Reshaping an antibody against PokP3

The target is PokP3, represented by a short, largely helical chain that may be one domain of the protein. The binder is an antibody Fv made of VH and VL.

Target sequence: MPELTMGELTRILRECAGEGEGVAHDGEFADTLFTDLGYDSLAVLETASRLKRDYGVELTDDEVVDVGTPARLLELARRQIAARS

Starting antibody: VH: QVQLVESGGGVVQPGRSLRLSCAASGFTFSDYYMHWVRQAPGKGLEWVAIISYDGDLKYYADSVKGRFTISRDNSKNTLHLQMNSLRAEDTAIYYCARDTRSRPRGGSHTAMDVWGQGTTVTVSS VL: QSVLTQPPSVSEAPRQRVTISCSGSSSNDRFSNINWYQQFPGKAPKLLIYYADKRASGVSDRFSGSKSGTSASLAISGLQSEDEAYYYCAALPLNLPVIVFGGGTKLTVL

Co-folded model of the target and the binder:
Amino acid sequence: MPELTMGELTRILRECAGEGEGVAHDGEFADTLFTDLGYDSLAVLETASRLKRDYGVELTDDEVVDVGTPARLLELARRQIAARS
Amino acid sequence: QVQLVESGGGVVQPGRSLRLSCAASGFTFSDYYMHWVRQAPGKGLEWVAIISYDGDLKYYADSVKGRFTISRDNSKNTLHLQMNSLRAEDTAIYYCARDTRSRPRGGSHTAMDVWGQGTTVTVSS
Amino acid sequence: QSVLTQPPSVSEAPRQRVTISCSGSSSNDRFSNINWYQQFPGKAPKLLIYYADKRASGVSDRFSGSKSGTSASLAISGLQSEDEAYYYCAALPLNLPVIVFGGGTKLTVL
Repeated sequence: MPELTMGELTRILRECAGEGEGVAHDGEFADTLFTDLGYDSLAVLETASRLKRDYGVELTDDEVVDVGTPARLLELARRQIAARS
Repeated sequence: QVQLVESGGGVVQPGRSLRLSCAASGFTFSDYYMHWVRQAPGKGLEWVAIISYDGDLKYYADSVKGRFTISRDNSKNTLHLQMNSLRAEDTAIYYCARDTRSRPRGGSHTAMDVWGQGTTVTVSS
Repeated sequence: QSVLTQPPSVSEAPRQRVTISCSGSSSNDRFSNINWYQQFPGKAPKLLIYYADKRASGVSDRFSGSKSGTSASLAISGLQSEDEAYYYCAALPLNLPVIVFGGGTKLTVL
């Protein structure tokens, strides 16, 4: 698997949930709330399920819905990957 | 053409179990999230449960959590609801519904665009 | 504990416009999107509007939706007797994977 970067997370999110209705290409995507990007909780939970499958991360539903932003989801996932090594 | 047909409703005593089925046709069933929604006599709609494409994600309303299990068999194009420890307040028409979220595109939001006709569950003492 | 509140009933004359409201019960009721469903007596619901203002396939442009803050509205213009039905809003809370329905609104065409 490729290293989990913001670029890779963004690709996975778009594959799982498509383009968010509120995505601003000129904005700061990584620090924008998922809900402001137009993603509902199920979209984020599906993305996390893909991360579990592809990277073996263990994320609870509460942790996932509470991250709020792509940057925080990436931080949480990378911490889990590092803990498994 | 696109169709959902529920079955398995009936009259049961409190504390008993019942299993509902929903047969899908006219679309690629395995590409869609699916829901159960119920409606008590003379009342509004109440969402019950959702299941993802392959069953990896399942979520329930608090009123049924721990008692009901949603499942699907993609090889038979069927959705199921196992209802255990039934209570009088579970009396309702149960609908299955297709979510607008479909693969490979996925979806950023949730809506129910195809509904079955419902099957009636009556829990009476 | 999220609740969506709708008026129990609304009525209006044929050819006129009616608006049905849907609002969260408190300032903490935040939803990512709002959908609207139509239900005739004895029939299954039918999706009209999703993501606040997008019409479902085959739905007349007489139906429109809007959202402001924790509130949403369904508007029906050019009312016809065939529009007489129950209308439900529904939404997914921002941080919970559960669907909430409003209590429903009975539309009567006078």

The starting site centers on the target's Asp40, which ends a loop, and the following helix, which presents Ser41, Leu42, Leu45 and Glu46. Target residues Ala17, Glu21 and Asp61 lie around this core. Numbering runs sequentially along each chain, without a standard antibody scheme. Antibody residues carry a VH or VL label, and unlabeled residues belong to the target.

All structures and binding changes here are computed predictions, not measurements. Each mutant is compared with the parent sequence, meaning the best design up to that point.

The first mutant has glutamate in place of VH Tyr59, and the change seems to hurt predicted binding badly. The tyrosine, in CDR-H2, rests against Leu42, Leu45 and Asp61 and hydrogen-bonds to that aspartate. Glutamate gives up these contacts and puts a negative charge beside Asp61, where repulsion is likely. VH Thr110 also loses its hold on the target. The parent stays.

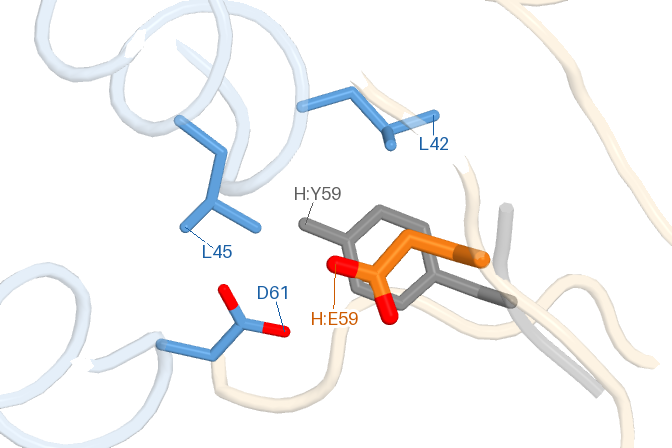
Glutamate in place of VH Tyr59 near Leu42, Leu45 and Asp61, with the old side chain gray, the new one orange and the target blue. The close-ups each come from a single predicted structure, whose polar contacts are dashed; the text counts only contacts that most of the models share.

With phenylalanine in place of VH Tyr53 and alanine in place of VL Leu92, the expected effect on affinity is detrimental. Either ring only grazes Glu46. The leucine in CDR-L3, however, lies against Asp40 and Leu42, which alanine is too short to reach. That lost packing is the likelier cause, though the pair is not separated, and neither replacement is kept.

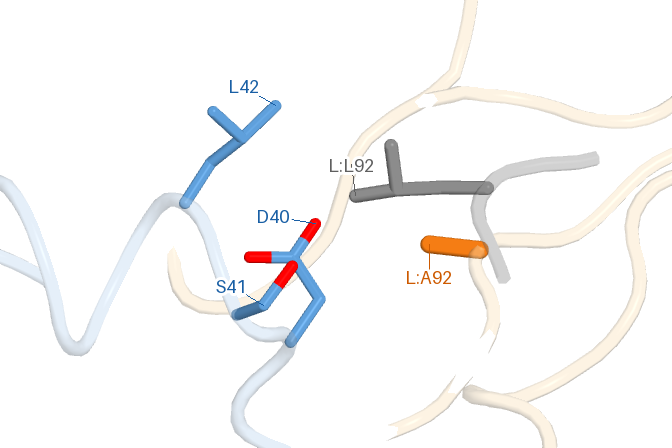
Alanine in place of VL Leu92, with Asp40, Ser41 and Leu42.

Applied to the parent sequence, leucine in place of VH Thr110 disfavors binding in the model. This CDR-H3 threonine hydrogen-bonds to Asp40 through both side chain and backbone. Leucine still meets Leu42 but makes neither bond, and VH Ser108 loses its backbone bond to Asp40 too. A larger, nonpolar group seems to fit poorly beside the aspartate, so threonine remains.

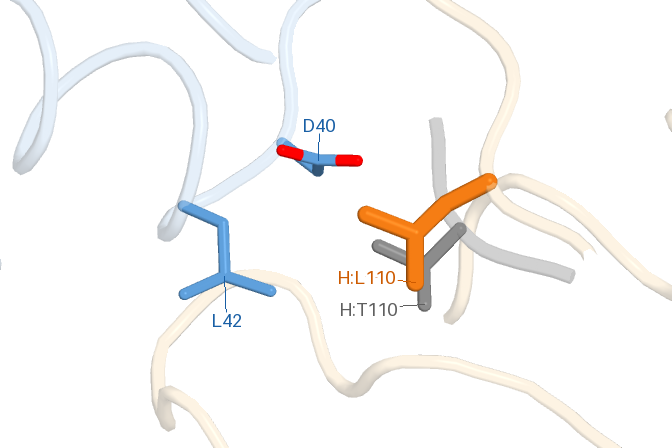
Leucine in place of VH Thr110, beside Asp40 and Leu42.

Incorporating histidine in place of VH Asp56, glycine in place of VH Pro104 and serine in place of VH Thr110 is predicted to boost affinity. The histidine settles against Arg53, whereas the aspartate only brushed Ser49. The glycine forms a backbone hydrogen bond with Cys16, plausibly because removing proline's ring frees the loop. VH Tyr53 also gains a bond to Glu46. The serine has no stable contact, and VH Ser108 loses its backbone bonds, so the old bonds to Asp40 can evidently be traded away. No single replacement can claim the gain, and all three enter the parent sequence.

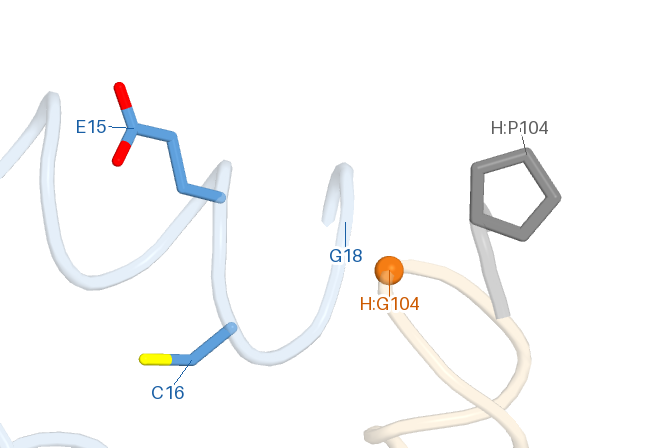
Glycine in place of VH Pro104 near Glu15, Cys16 and Gly18, with the old antibody laid onto the new pose.

Next come isoleucine in place of VL Leu92 and glycine in place of VL Leu96, which together seem to hurt modelled binding. Glycine preserves the backbone bond to Ser41, but isoleucine only skims Asp40 and Leu42, perhaps because it branches closer to the backbone. The bond from VH Gly104 to Cys16 also disappears. Both leucines stay.

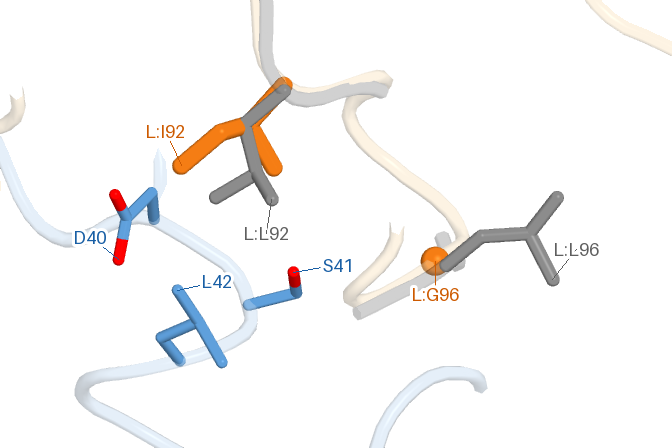
Isoleucine in place of VL Leu92 and glycine in place of VL Leu96, with Asp40, Ser41 and Leu42.

For valine in place of VH Tyr53, glutamine in place of VH Asp54 and phenylalanine in place of VH Tyr59, the computed effect on affinity is unfavorable. Valine abandons the packing and hydrogen bond at Glu46, and glutamine removes a negative charge near Arg53. Phenylalanine keeps the ring contacts but lacks the hydroxyl that bonds to Asp61. Any of these losses could matter, and the parent is unchanged.

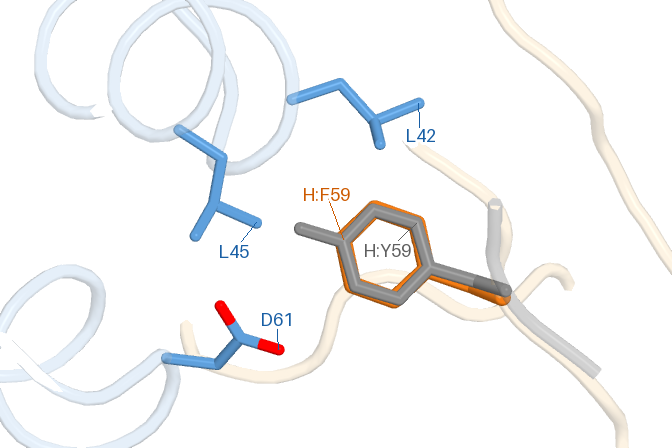
Phenylalanine in place of VH Tyr59, among Leu42, Leu45 and Asp61.

Applied together, aspartate in place of VH Ser102 and leucine in place of VL Asn95 are predicted to disfavor binding. The original residues make only glancing contact, with Cys16 and Val65 respectively, and the new ones add nothing firm. The local contacts explain little, although VH Gly104 again lets go of Cys16. The pair is dropped.

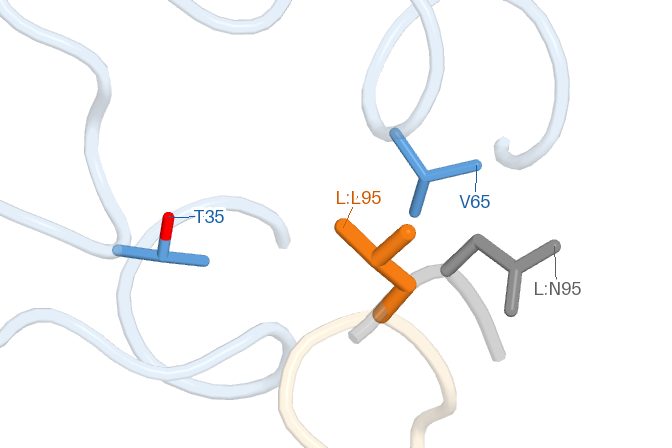
Leucine in place of VL Asn95, with Thr35 and Val65.

Incorporating lysine in place of VH Arg101, alanine in place of VH Arg105 and phenylalanine in place of VL Tyr51 is expected to reduce affinity. Lysine keeps the salt bridge to Asp40 and the packing on Leu42, while VH position 105 remains marginal. Phenylalanine loses the tyrosine's contact with Glu21, and the VH Gly104 bond to Cys16 breaks. The cost may lie in those losses, and the parent stands.

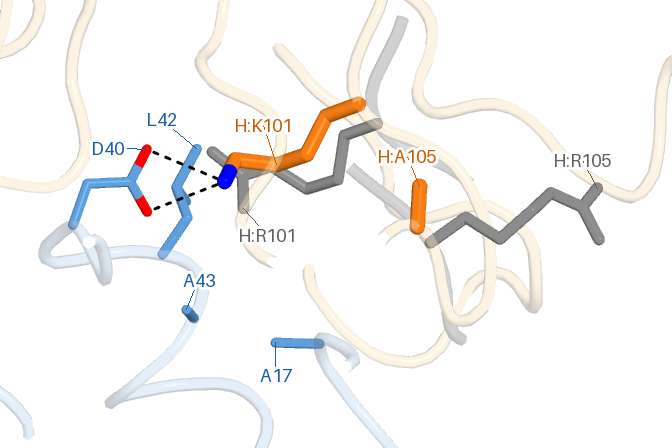
Lysine in place of VH Arg101 and alanine in place of VH Arg105, with Ala17, Asp40, Leu42 and Ala43.

Glycine in place of VH Ser108 seems to help predicted binding. The serine sits against Gly38, while glycine only lightly meets Gly38, Tyr39 and Asp40. Further along the loop, though, VH Gly104 adds a backbone bond to Glu15. Extra flexibility probably lets CDR-H3 lie better against the target, outweighing a lost contact between VL Leu94 and Thr35. This mutant becomes the parent sequence.

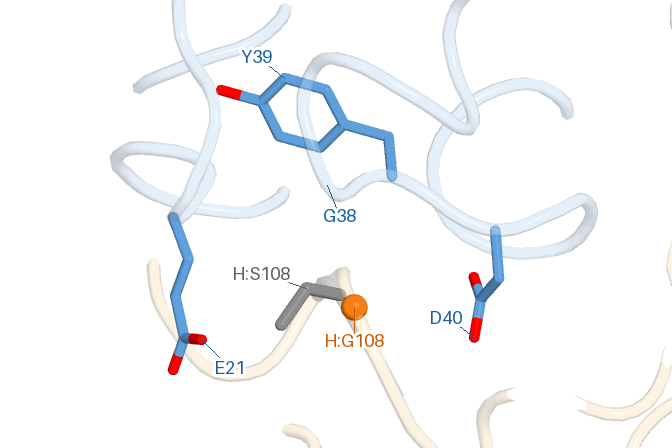
Glycine in place of VH Ser108, with Glu21, Gly38, Tyr39 and Asp40.

With aspartate in place of VL Pro93 and lysine in place of VL Asn95, the modelled effect on affinity is beneficial. The asparagine hardly reaches Val65, but the long, positive lysine forms a salt bridge with Asp66. The aspartate makes no lasting contact, yet it may reshape CDR-L3, since VL Leu94 gains a backbone bond to Ser41. VH Tyr33 now packs against Leu42 as VL Leu92 releases it. Both replacements are carried forward, with the credit undivided.

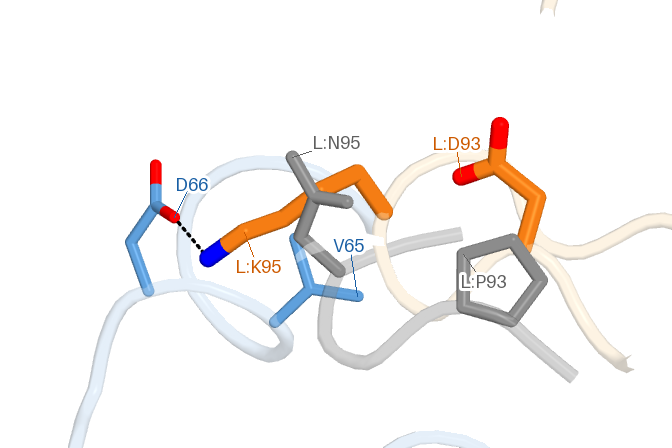
Aspartate in place of VL Pro93 and lysine in place of VL Asn95, with Val65 and Asp66.

Applied to this parent, serine in place of VH Gly104 strongly disfavors predicted binding. The backbone bonds to Glu15 and Cys16 vanish, as does the one from VH Gly107 to Asp40, and VH Asp54 ends up near the like-charged Glu46. So much disruption from one small side chain suggests that the loop needs a shape or close approach that only glycine allows. Glycine stays.

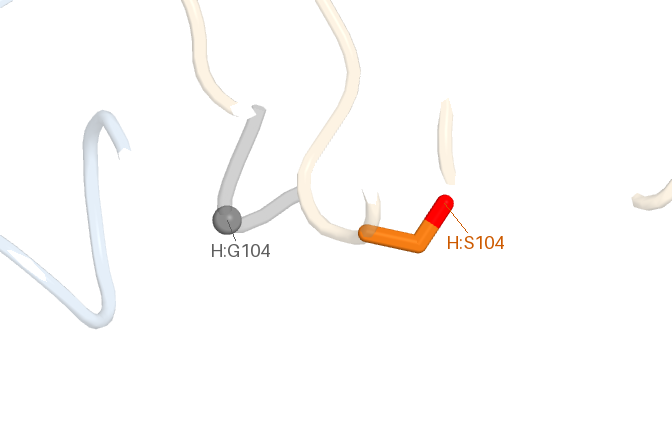
Serine in place of VH Gly104, with the old antibody laid onto the new pose and no target residue near enough to draw.

Incorporating methionine in place of VH Arg101, lysine in place of VH Gly107 and aspartate in place of VH Gly108 is predicted to reduce affinity sharply. The model finds no reliable arrangement for the complex, so new contacts cannot be read. In the parent, which is retained, the arginine pairs with Asp40 and VH Gly107 bonds to the backbones of Ala17 and Asp40. Removing that charge while crowding the loop is a plausible cause.

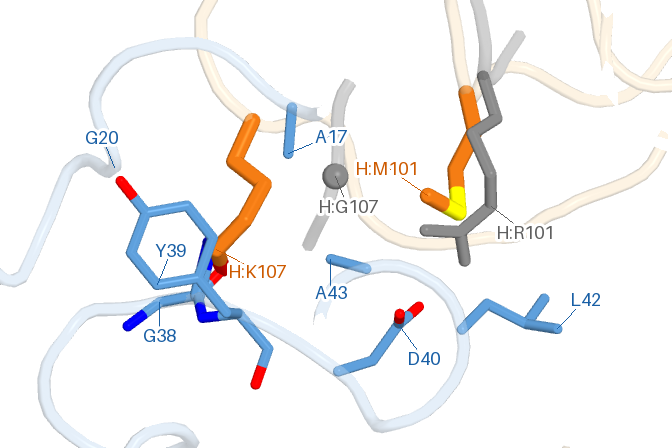
Methionine in place of VH Arg101 and lysine in place of VH Gly107, with target residues including Ala17, Asp40 and Leu42.

Serine in place of VH Gly107, phenylalanine in place of VH Gly108 and serine in place of VL Lys95 seem to weaken computed binding. The phenylalanine finds new packing along Glu19 to Glu21 and at Gly38, and VH Ser107 still bonds to Ala17. But CDR-H3 loses backbone bonds to Asp40 and Glu15, and the salt bridge to Asp66 goes. The added surface apparently cannot make up for these, and the mutant is set aside.

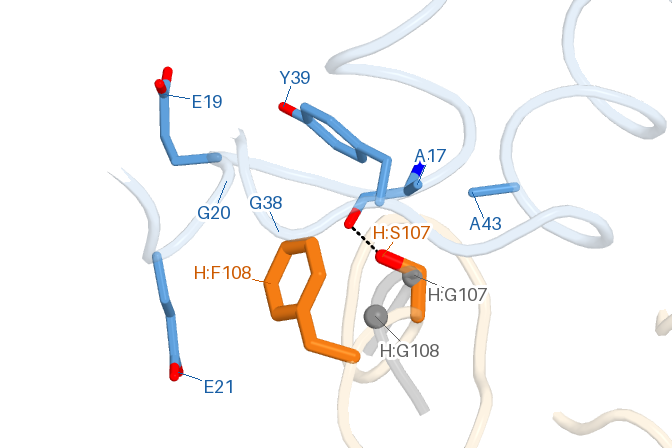
Serine in place of VH Gly107 and phenylalanine in place of VH Gly108, with target residues including Ala17, Glu21 and Gly38.

For phenylalanine in place of both VH Tyr59 and VL Lys95, the expected effect on affinity is negative. The VH ring still packs well but cannot hydrogen-bond to Asp61, and the VL ring trades the Asp66 salt bridge for a faint touch. Each acid loses a polar partner, which probably explains the decline. The parent keeps both residues.

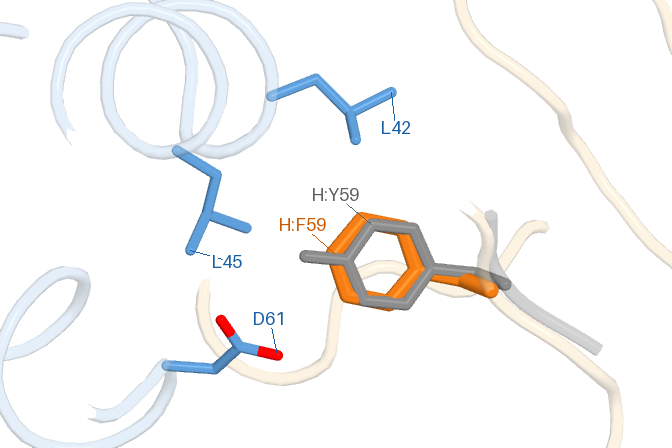
Phenylalanine in place of VH Tyr59, with Leu42, Leu45 and Asp61.

Applied together, glutamine in place of VH Gly104, leucine in place of VH Arg105 and isoleucine in place of VH Gly107 heavily disfavor binding in the model. The backbone bonds of both glycines disappear, and this stretch merely grazes Ala17. VH His56 leaves Arg53 to bond with Glu46 and Ser49, which apparently does not compensate. None of the replacements is adopted.

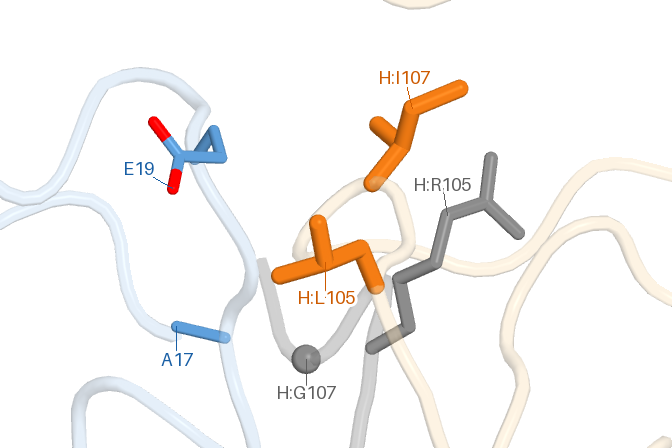
Leucine in place of VH Arg105 and isoleucine in place of VH Gly107 near Ala17 and Glu19, with the old antibody laid onto the new pose.

Incorporating isoleucine in place of VH Gly104, aspartate in place of VH His109 and isoleucine in place of VL Leu92 is expected to lower affinity greatly. The VL isoleucine packs against Asp40 and Leu42, but VH position 104 loses the target, and VH positions 107 and 109 lose their backbone bonds to Asp40. Bulk in the loop and an acid beside Asp40 could both contribute. The parent is kept.

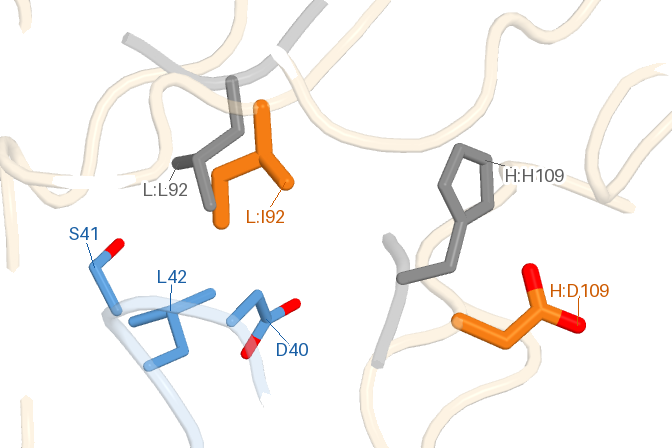
Aspartate in place of VH His109 and isoleucine in place of VL Leu92, with Asp40, Ser41 and Leu42.

Tyrosine in place of VH Leu57, glutamine in place of VH Gly104 and alanine in place of VH Gly107 seem to hurt predicted binding severely. No trustworthy pose emerges. The parent's leucine lies against Leu45, Glu46 and Ser49, where a ring might fit badly, but losing the glycines could suffice to explain the result. This mutant is not kept.

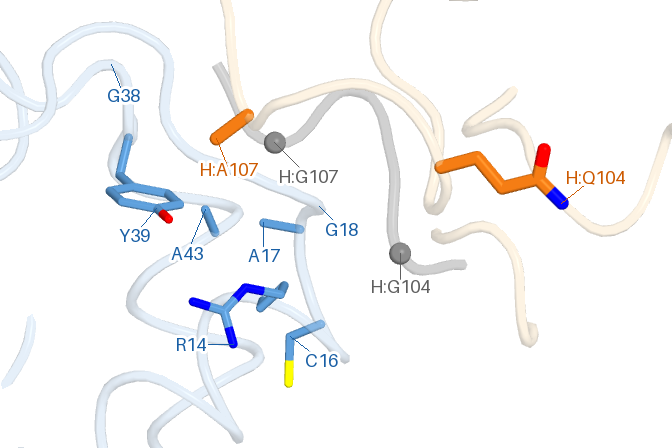
Glutamine in place of VH Gly104 and alanine in place of VH Gly107, with target residues including Cys16, Ala17 and Tyr39.

The best design overall carries VH His56, Gly104, Gly108 and Ser110, together with VL Asp93 and Lys95. It is predicted to bind far better than the starting antibody, and its modelled interface is a confident one.

Final antibody: VH: QVQLVESGGGVVQPGRSLRLSCAASGFTFSDYYMHWVRQAPGKGLEWVAIISYDGHLKYYADSVKGRFTISRDNSKNTLHLQMNSLRAEDTAIYYCARDTRSRGRGGGHSAMDVWGQGTTVTVSS VL: QSVLTQPPSVSEAPRQRVTISCSGSSSNDRFSNINWYQQFPGKAPKLLIYYADKRASGVSDRFSGSKSGTSASLAISGLQSEDEAYYYCAALDLKLPVIVFGGGTKLTVL

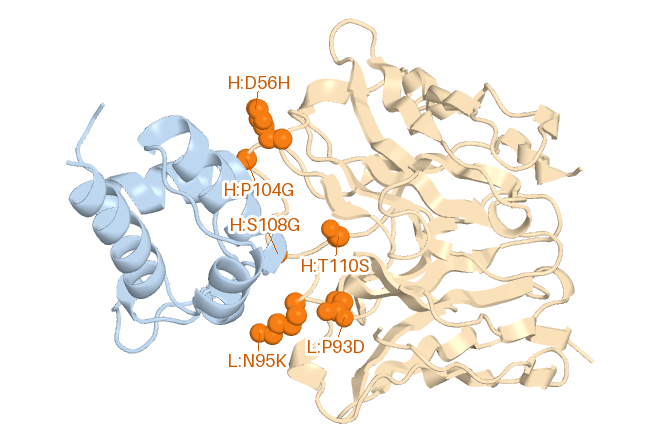
The final complex, with the target pale blue, the antibody pale orange and side chains that differ from the start as orange spheres.

The predictions favor a CDR-H3 that meets PokP3 backbone to backbone, with glycines at VH 104 and 107 bonding to Glu15, Cys16, Ala17 and Asp40, and another glycine at VH 108. The evidence is most direct at VH 104 and 108, since VH 107 changes only alongside other positions. The target's acids are best given complementary partners: a positive residue at VH 101 for Asp40, lysine at VL 95 for Asp66, and tyrosines at VH 33 and 53 for Glu46 and at VH 59 for Asp61. Those VH 33 and 59 rings, with VH Leu57 and VL Pro97, also cover the hydrophobic Leu42 and Leu45. VL Leu92 packs against Asp40, while VH Asp54 and His56 meet Arg53. The predictions argue against adding side chains at the loop glycines, putting leucine at VH 110, placing negative charge beside Asp61, or exchanging the acids' polar partners for purely hydrophobic groups.